The target was a putative head-tail connector protein.

Target sequence: MTSEQKKALLVTVKNHLRVTWDEEDEDLISMIDRAIAYFKSVTGADLDFTVEGQARQLLLERCRYVYNRSTEEFENNFRHEIINLQFRVAIDERRERLGKT

Starting binder sequence: DLFKEFVDLMYRIVSKSGRVEKEVIAQVVKNLFKNADPFDDLDANSEKVIKSAFKKLDEDSLDELRSFLKKHMDDEDADILLEILKEKLEED

Predicted complex (target, then binder):
Amino acid sequence: MTSEQKKALLVTVKNHLRVTWDEEDEDLISMIDRAIAYFKSVTGADLDFTVEGQARQLLLERCRYVYNRSTEEFENNFRHEIINLQFRVAIDERRERLGKT
Amino acid sequence: DLFKEFVDLMYRIVSKSGRVEKEVIAQVVKNLFKNADPFDDLDANSEKVIKSAFKKLDEDSLDELRSFLKKHMDDEDADILLEILKEKLEED
């Protein structure tokens, strides 16, 4: 992820959290990095959060739950969405390999 | 609950080949979901039983797996995921 892409994602996350001040930017960037690492841990893949889709929506909700100190509730509330993302990742990786042949 | 349903189905299939605890099956399903080695951190006996079950997968069990997947995704995606599961669980 480029520096410009991370800046754009920070703006998106701030809008999602309704944060209009800049004083938390370093902390929010760290939170975003940890959320990205979380989704790599649960899917086994590096996801593209710069495009609209399931992964981006889940990242925004993960950040909101972490920011509001509700981290433990995220997995319970989004269990189906996380599993669907996991399935999508596996299927898309196989389709890419097939398309290359 | 999608996870629980998949674990229950896998447990029933594997039980045809030998005794494996349901919690071990749950771990295999978790590994599959995160696109990891399904047998990561499993004991060798459980791995052997599960591989045997999927090497000898009967038509009824295959049909159950296919039907389960088709409830949650379109037919093409279900066929792709079924091939992924068979490959990962049959192979050494």

Every structure and every effect on binding described here was computed, and none was measured.

## Trial 1

We begin with E76→D + E83→K, both in the binder's fifth helix, which gave a large predicted loss. E76 had formed a salt bridge with the target's R95, while E83 had only grazed its R94. The variant could not be placed on the target with confidence. A shorter acid might have fallen short of R95, and a lysine might have been repelled by R94, but the pair did not separate these possibilities. The starting sequence remained the working design.

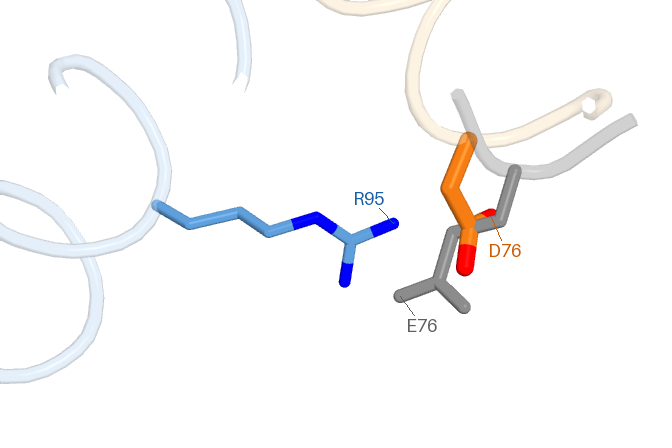
E76→D near the target's R95, with the variant overlaid on the earlier pose; the old side chain is gray, the new one orange and the target's residues blue. Each close-up shows one of several predicted models, with close polar atoms joined by dashes; the description keeps to bonds found in a majority of the models.

## Trial 2

With K34→R + D77→F, the binder was predicted to bind far more weakly. K34, in helix 2, had rested against the target's V42 and shared a backbone hydrogen bond with G44. D77, in helix 5, had formed salt bridges with the target's R88 and R95 and touched I91. No reliable complex emerged. Arginine kept the charge at 34, whereas phenylalanine removed it at 77, making the latter the likelier suspect.

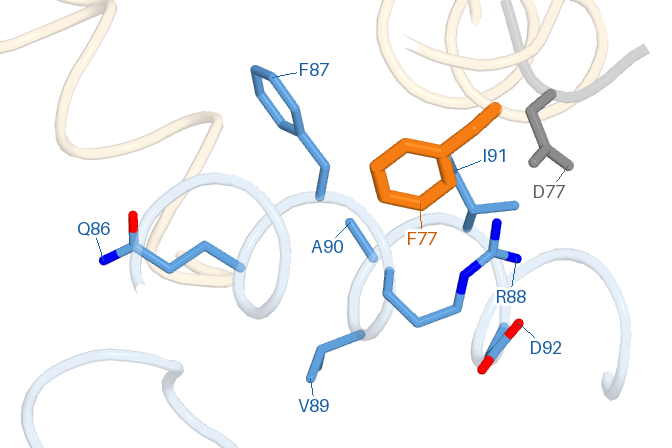
D77→F overlaid on the earlier pose, with target residues including F87, R88 and I91.

## Trial 3

F33→L + I84→D was computed to be unfavorable, and the variant's placement was uncertain. The binder's F33, in helix 2, had lain against the target's I83, Q86 and F87. Its I84, in helix 5, had covered the target's A90 and R94. Leucine preserved hydrophobic character, but aspartate put a charge where a nonpolar side chain had fitted, which may have been the greater cost.

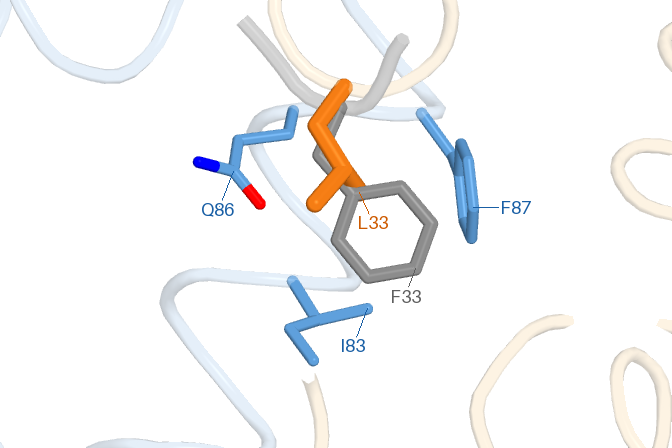
F33→L beside the target's I83, Q86 and F87.

## Trial 4

D77→W, made alone, brought a large predicted loss and left no dependable binding geometry. Here the effect belonged to one position. Tryptophan could not replace aspartate's salt bridges to the target's R88 and R95, and it was much bulkier. Even with the target's hydrophobic I91 next door, this spot appeared to suit a small acid.

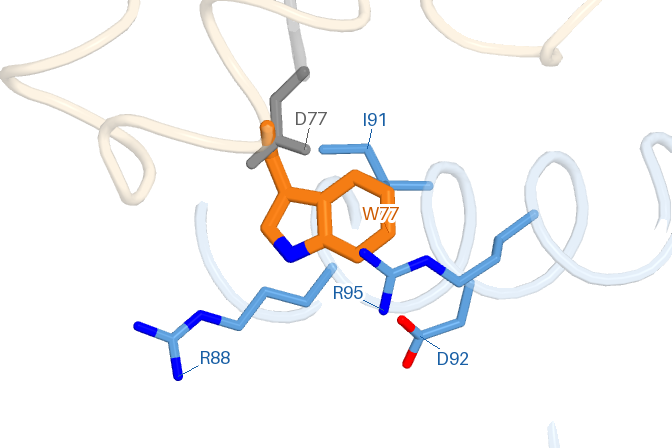
D77→W among the target's R88, I91, D92 and R95.

## Trial 5

The variant carrying M73→F + I80→D was predicted to bind more tightly. At binder position 73, in a loop, phenylalanine kept methionine's contact with the target's F87. In helix 5, I80 had leaned on the target's I91, R94 and R95; aspartate still touched I91 and now formed salt bridges with both arginines.

Elsewhere, the binder's N35 traded a hydrogen bond to the target's E93 for one to the Q86 backbone and a contact with A90, and the binder's E83 settled against R94. Charge pairing was a plausible source of the gain, though the aromatic ring may have contributed. Both changes entered the working design.

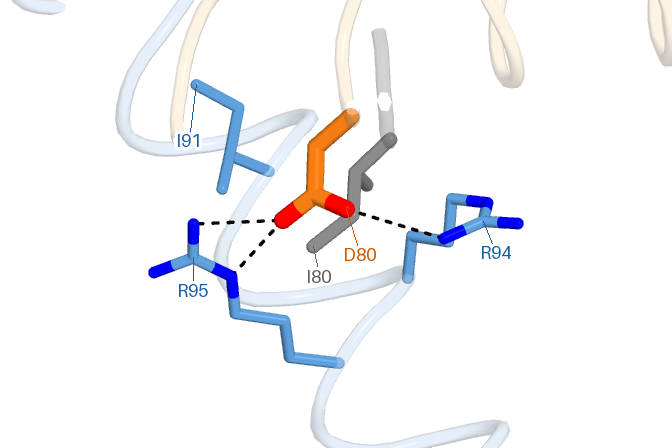
I80→D beside the target's I91, R94 and R95.

## Trial 6

Next came K34→L + E83→Y, computed to be strongly unfavorable. The binder's K34 had held its backbone hydrogen bond to the target's G44, and its E83 had lain against R94. Leucine could in principle keep a backbone bond, while tyrosine removed a negative charge beside an arginine. With no trustworthy model of the complex, the cause stayed open.

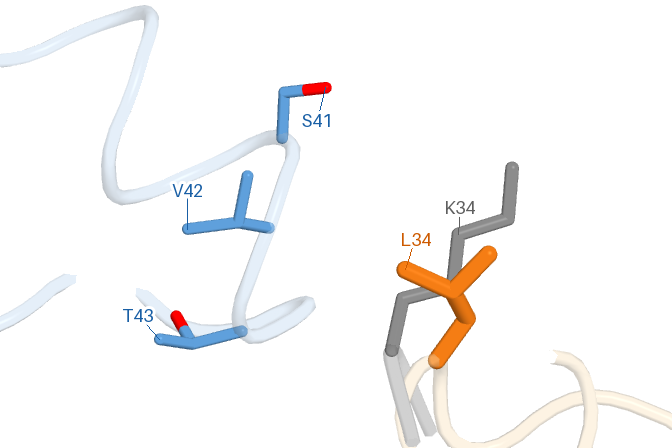
K34→L near the target's S41, V42 and T43.

## Trial 7

A large predicted loss followed D77→Q + D80→R. Between them, these two binder aspartates had paired with the target's R88, R94 and R95. Glutamine neutralized one, and arginine reversed the charge of the other. The variant had no well-defined position on the target, as might be expected when a positive side chain replaces an acid facing an arginine cluster.

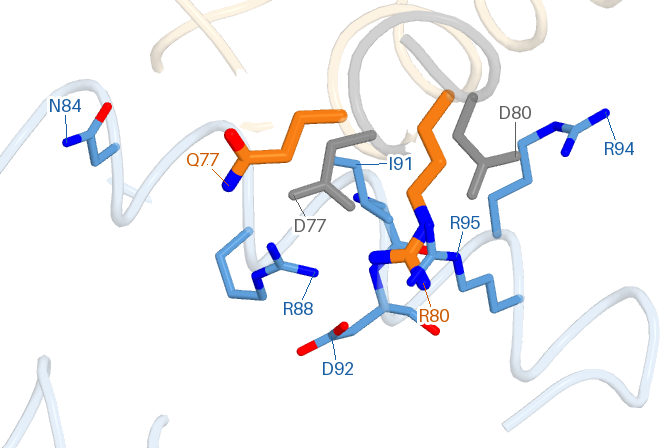
D77→Q + D80→R overlaid on the earlier pose, with target residues including R88, I91, R94 and R95.

## Trial 8

D1→F + I84→Q was predicted to bind much more weakly. In the working design, the binder's N-terminal D1 had formed a salt bridge with the target's R79, and I84 had nestled against A90, I91 and R94. The pair gave up a charge at one site and a hydrophobic side chain at another. Either could have mattered, and the modelled complex was too uncertain to say.

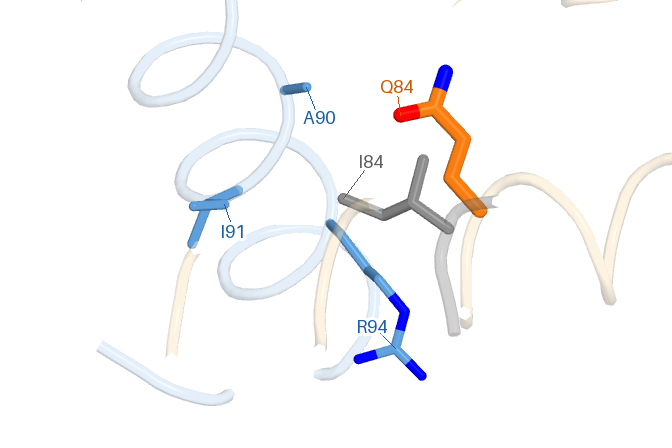
I84→Q overlaid on the earlier pose, near the target's A90, I91 and R94.

## Trial 9

On its own, I84→A was computed to be unfavorable. Isoleucine had reached the target's A90, I91 and R94, whereas alanine only brushed R94. The binder's N35 also lost its contacts with the target's Q86 and A90, and its E76 no longer leaned on R95. In this background, a methyl group seemed too small to fill the space.

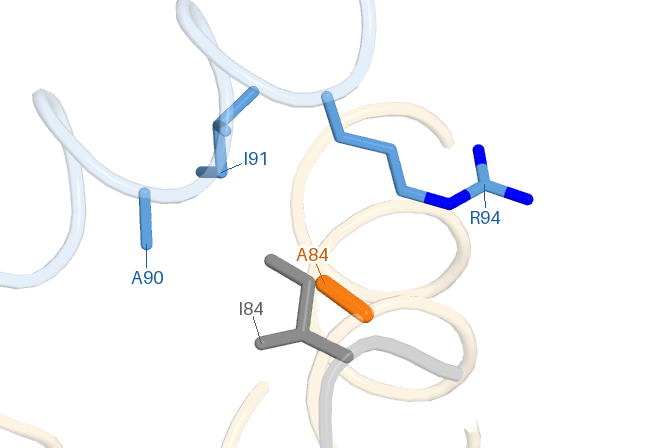
I84→A facing the target's A90, I91 and R94.

## Trial 10

F33→L + K34→H, at adjacent positions in binder helix 2, produced a predicted gain. Phenylalanine had been touching the target's I83 and F87, and leucine reached Q86 as well. Histidine kept the backbone hydrogen bond to the target's G44, added a hydrogen bond to the S41 backbone and lay against V42. The binder's F6 also met F87, although E76 lost its close contact with R95.

Both changes were carried forward. Since F33→L had also been part of the predicted loss in trial 3, this result pointed to I84→D as the likelier problem there.

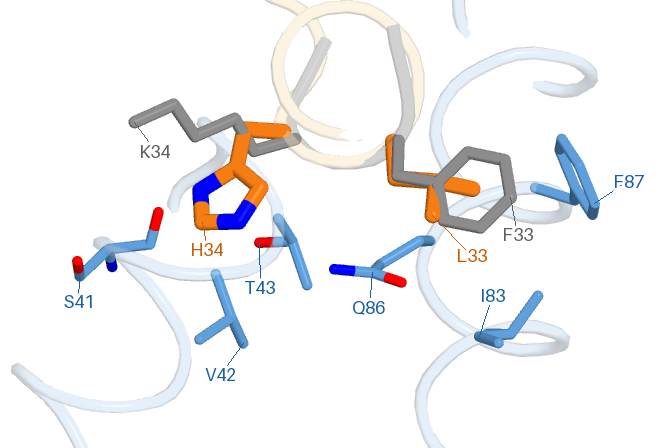
F33→L + K34→H with the target's S41, V42, T43, I83, Q86 and F87.

## Trial 11

For D1→E + D77→W, the prediction was far weaker binding, with no convincing placement. Glutamate retained the charge that the binder's D1 had offered the target's R79. Tryptophan again removed the acid that paired with R88 and R95. That change had been very costly alone, so the result said little about position 1.

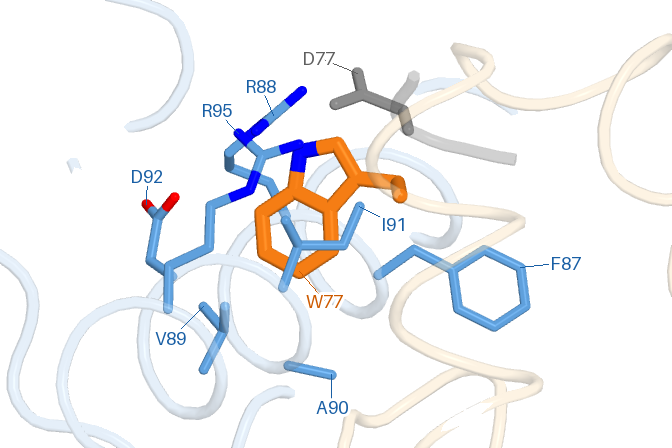
D77→W overlaid on the earlier pose, with target residues including R88, I91 and R95.

## Trial 12

N35→G + L69→Y was computed to be favorable. The binder's loop residue N35 had been hydrogen bonding to the backbone of the target's T43 and touching A90; glycine kept only a faint contact with T43. In helix 4, L69 had made no consistent contact, but tyrosine reached the target's F87. The binder's E87, meanwhile, lay less closely against R94.

The new aromatic contact may have outweighed these losses, or glycine may have eased the loop's conformation. The working design took both changes.

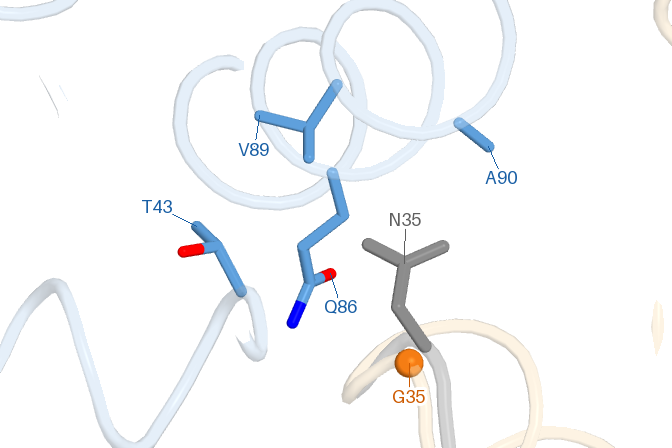
N35→G near the target's T43, Q86, V89 and A90.

## Trial 13

The helix 5 pair L81→F + E83→K was predicted to bind far more weakly, and its orientation on the target was unresolved. The binder's L81 had fitted against the target's F87 and I91, where a larger ring might have crowded the interface. Lysine at 83 again put a positive charge near the target's R94. Each replacement of E83 had accompanied a large predicted loss, but always alongside another change.

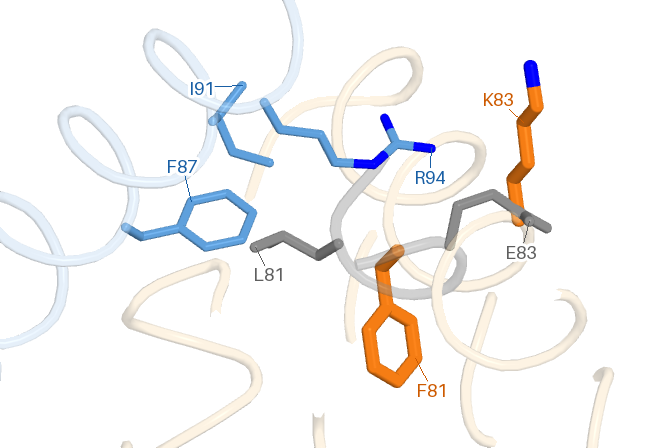
L81→F + E83→K near the target's F87, I91 and R94.

## Trial 14

L33→F + F68→L gave a predicted loss. Back at binder position 33, phenylalanine touched the target's I83 and F87 but missed Q86. In helix 4, F68 had just reached F87, and leucine made no lasting contact. The binder's F6 also left F87. New contacts, from the binder's L2 to F87 and its F73 to the target's N84, apparently did not compensate.

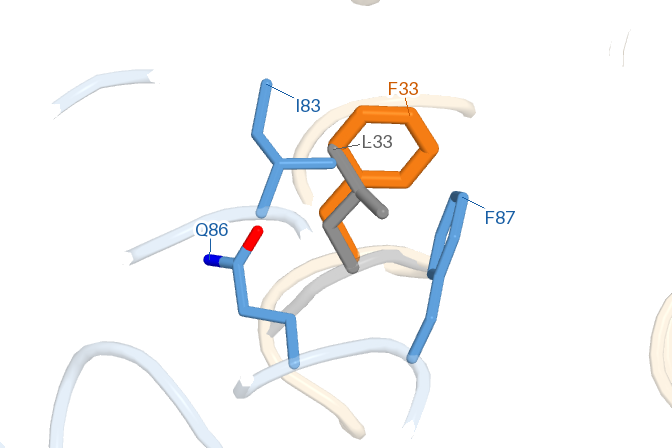
L33→F beside the target's I83, Q86 and F87.

## Trial 15

With Y69→F + I84→Q, binding was again predicted to weaken. Phenylalanine preserved the binder's contact from position 69 to the target's F87. Glutamine at 84 stayed against the target's A90 and R94 and gained a hydrogen bond to the A90 backbone, but lost I91. The binder's D80 also lost I91, and L33 lost the target's I83. An added hydrogen bond seemed a poor exchange for this hydrophobic contact, though the missing tyrosine hydroxyl could also have mattered.

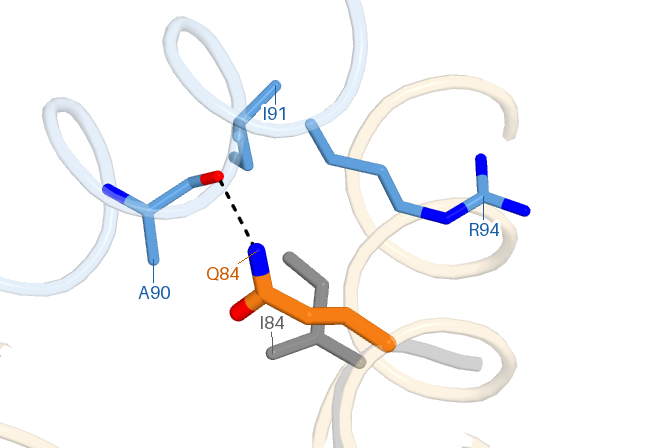
I84→Q beside the target's A90, I91 and R94.

## Trial 16

L2→F + E87→Q was computed to be unfavorable. In binder helix 1, L2 had touched the target's H80 and I83; phenylalanine touched I83 and F87 instead, while the binder's F6 lost F87 and its L33 lost I83. In helix 5, E87 had formed salt bridges with the target's R94 and R97, but glutamine merely skimmed R94. Both the lost charge and the rearranged hydrophobic contacts were plausible causes.

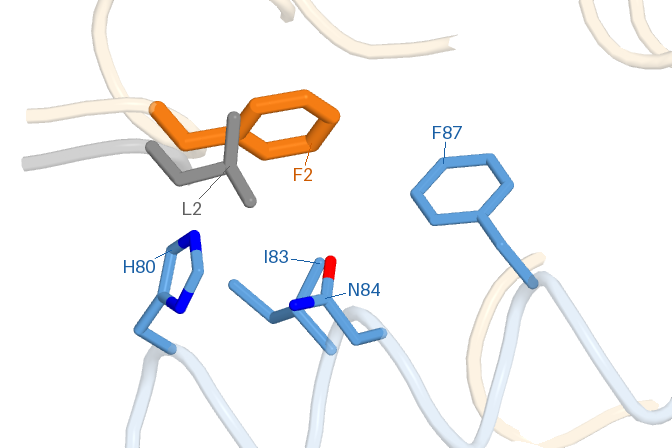
L2→F near the target's H80, I83, N84 and F87.

## Trial 17

The single change H72→E, in binder helix 4, was predicted to make binding tighter. Histidine had hardly reached the target's H80. Glutamate lay against both H80 and N84 and formed hydrogen bonds with each, a good match between a carboxylate and two side chains able to donate hydrogen bonds. The binder's F68 also closed onto the target's F87, and F73 reached I91, suggesting that the whole segment sat more snugly. E72 joined the working design.

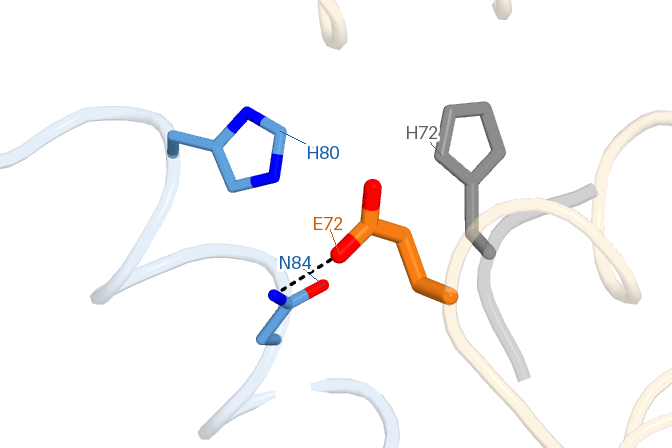
H72→E beside the target's H80 and N84.

## Trial 18

L82→V + I84→A, both in binder helix 5, left predicted binding about the same. Neither leucine nor valine at 82 made sustained contact with the target. Alanine at 84 again gave up the target's A90 and I91 and scarcely reached R94. However, the binder's L33 gained a backbone hydrogen bond to the target's Q86, and its E83 rested against R94.

These contacts, the valine or the changes adopted since trial 9 may have cushioned the smaller side chain. The working design stayed as it was.

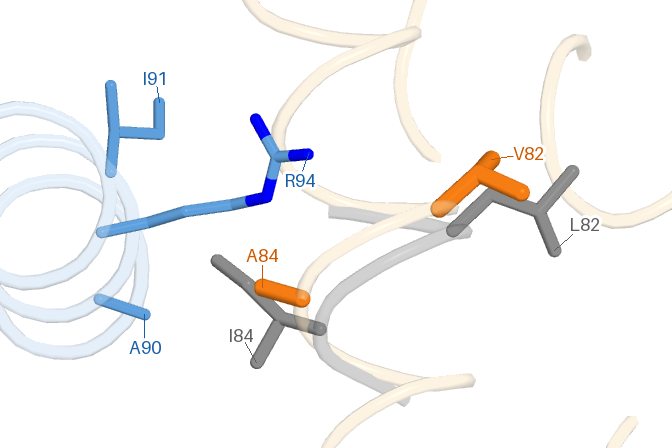
I84→A + L82→V, shown with the target's A90, I91 and R94.

## The final design

The best design came from trial 17 and carried F33→L + K34→H + N35→G + L69→Y + H72→E + M73→F + I80→D. It was predicted to bind far more tightly than the starting sequence, with a confidently modelled interface.

Final binder sequence: DLFKEFVDLMYRIVSKSGRVEKEVIAQVVKNLLHGADPFDDLDANSEKVIKSAFKKLDEDSLDELRSFYKKEFDDEDADDLLEILKEKLEED

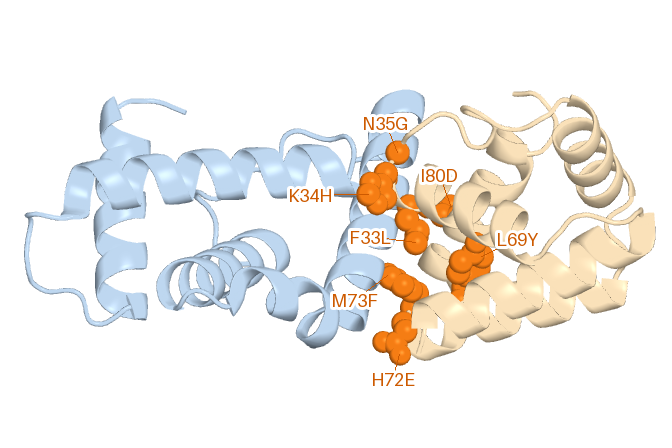
The whole final complex, with the target pale blue, the binder pale orange and the side chains that differ from the start as orange spheres.

## What this target wanted

The predictions favored acids facing the target's arginines: binder D77 for R88 and R95, D80 for R94 and R95, and E87 for R94 and R97. Beside them, they favored hydrophobic cover over the target's I83, F87, A90 and I91, supplied by the aliphatic L2, L33, L81 and I84 and the aromatic F6, F68, Y69 and F73. Hydrogen bonds completed the interface, from binder E72 to the target's H80 and N84, and from binder H34 to the backbone of S41 and G44. Of the adopted changes, only E72 was tested alone.

The clearest thing to avoid was a bulky, uncharged replacement for D77. Paired changes also argued, less directly, against positive charge at binder positions 80 and 83, a neutral residue at 87, and phenylalanine in place of leucine at 2, 33 or 81. At binder position 84, the predictions favored isoleucine over polar or charged side chains, with alanine tolerated in only one of the two settings tried.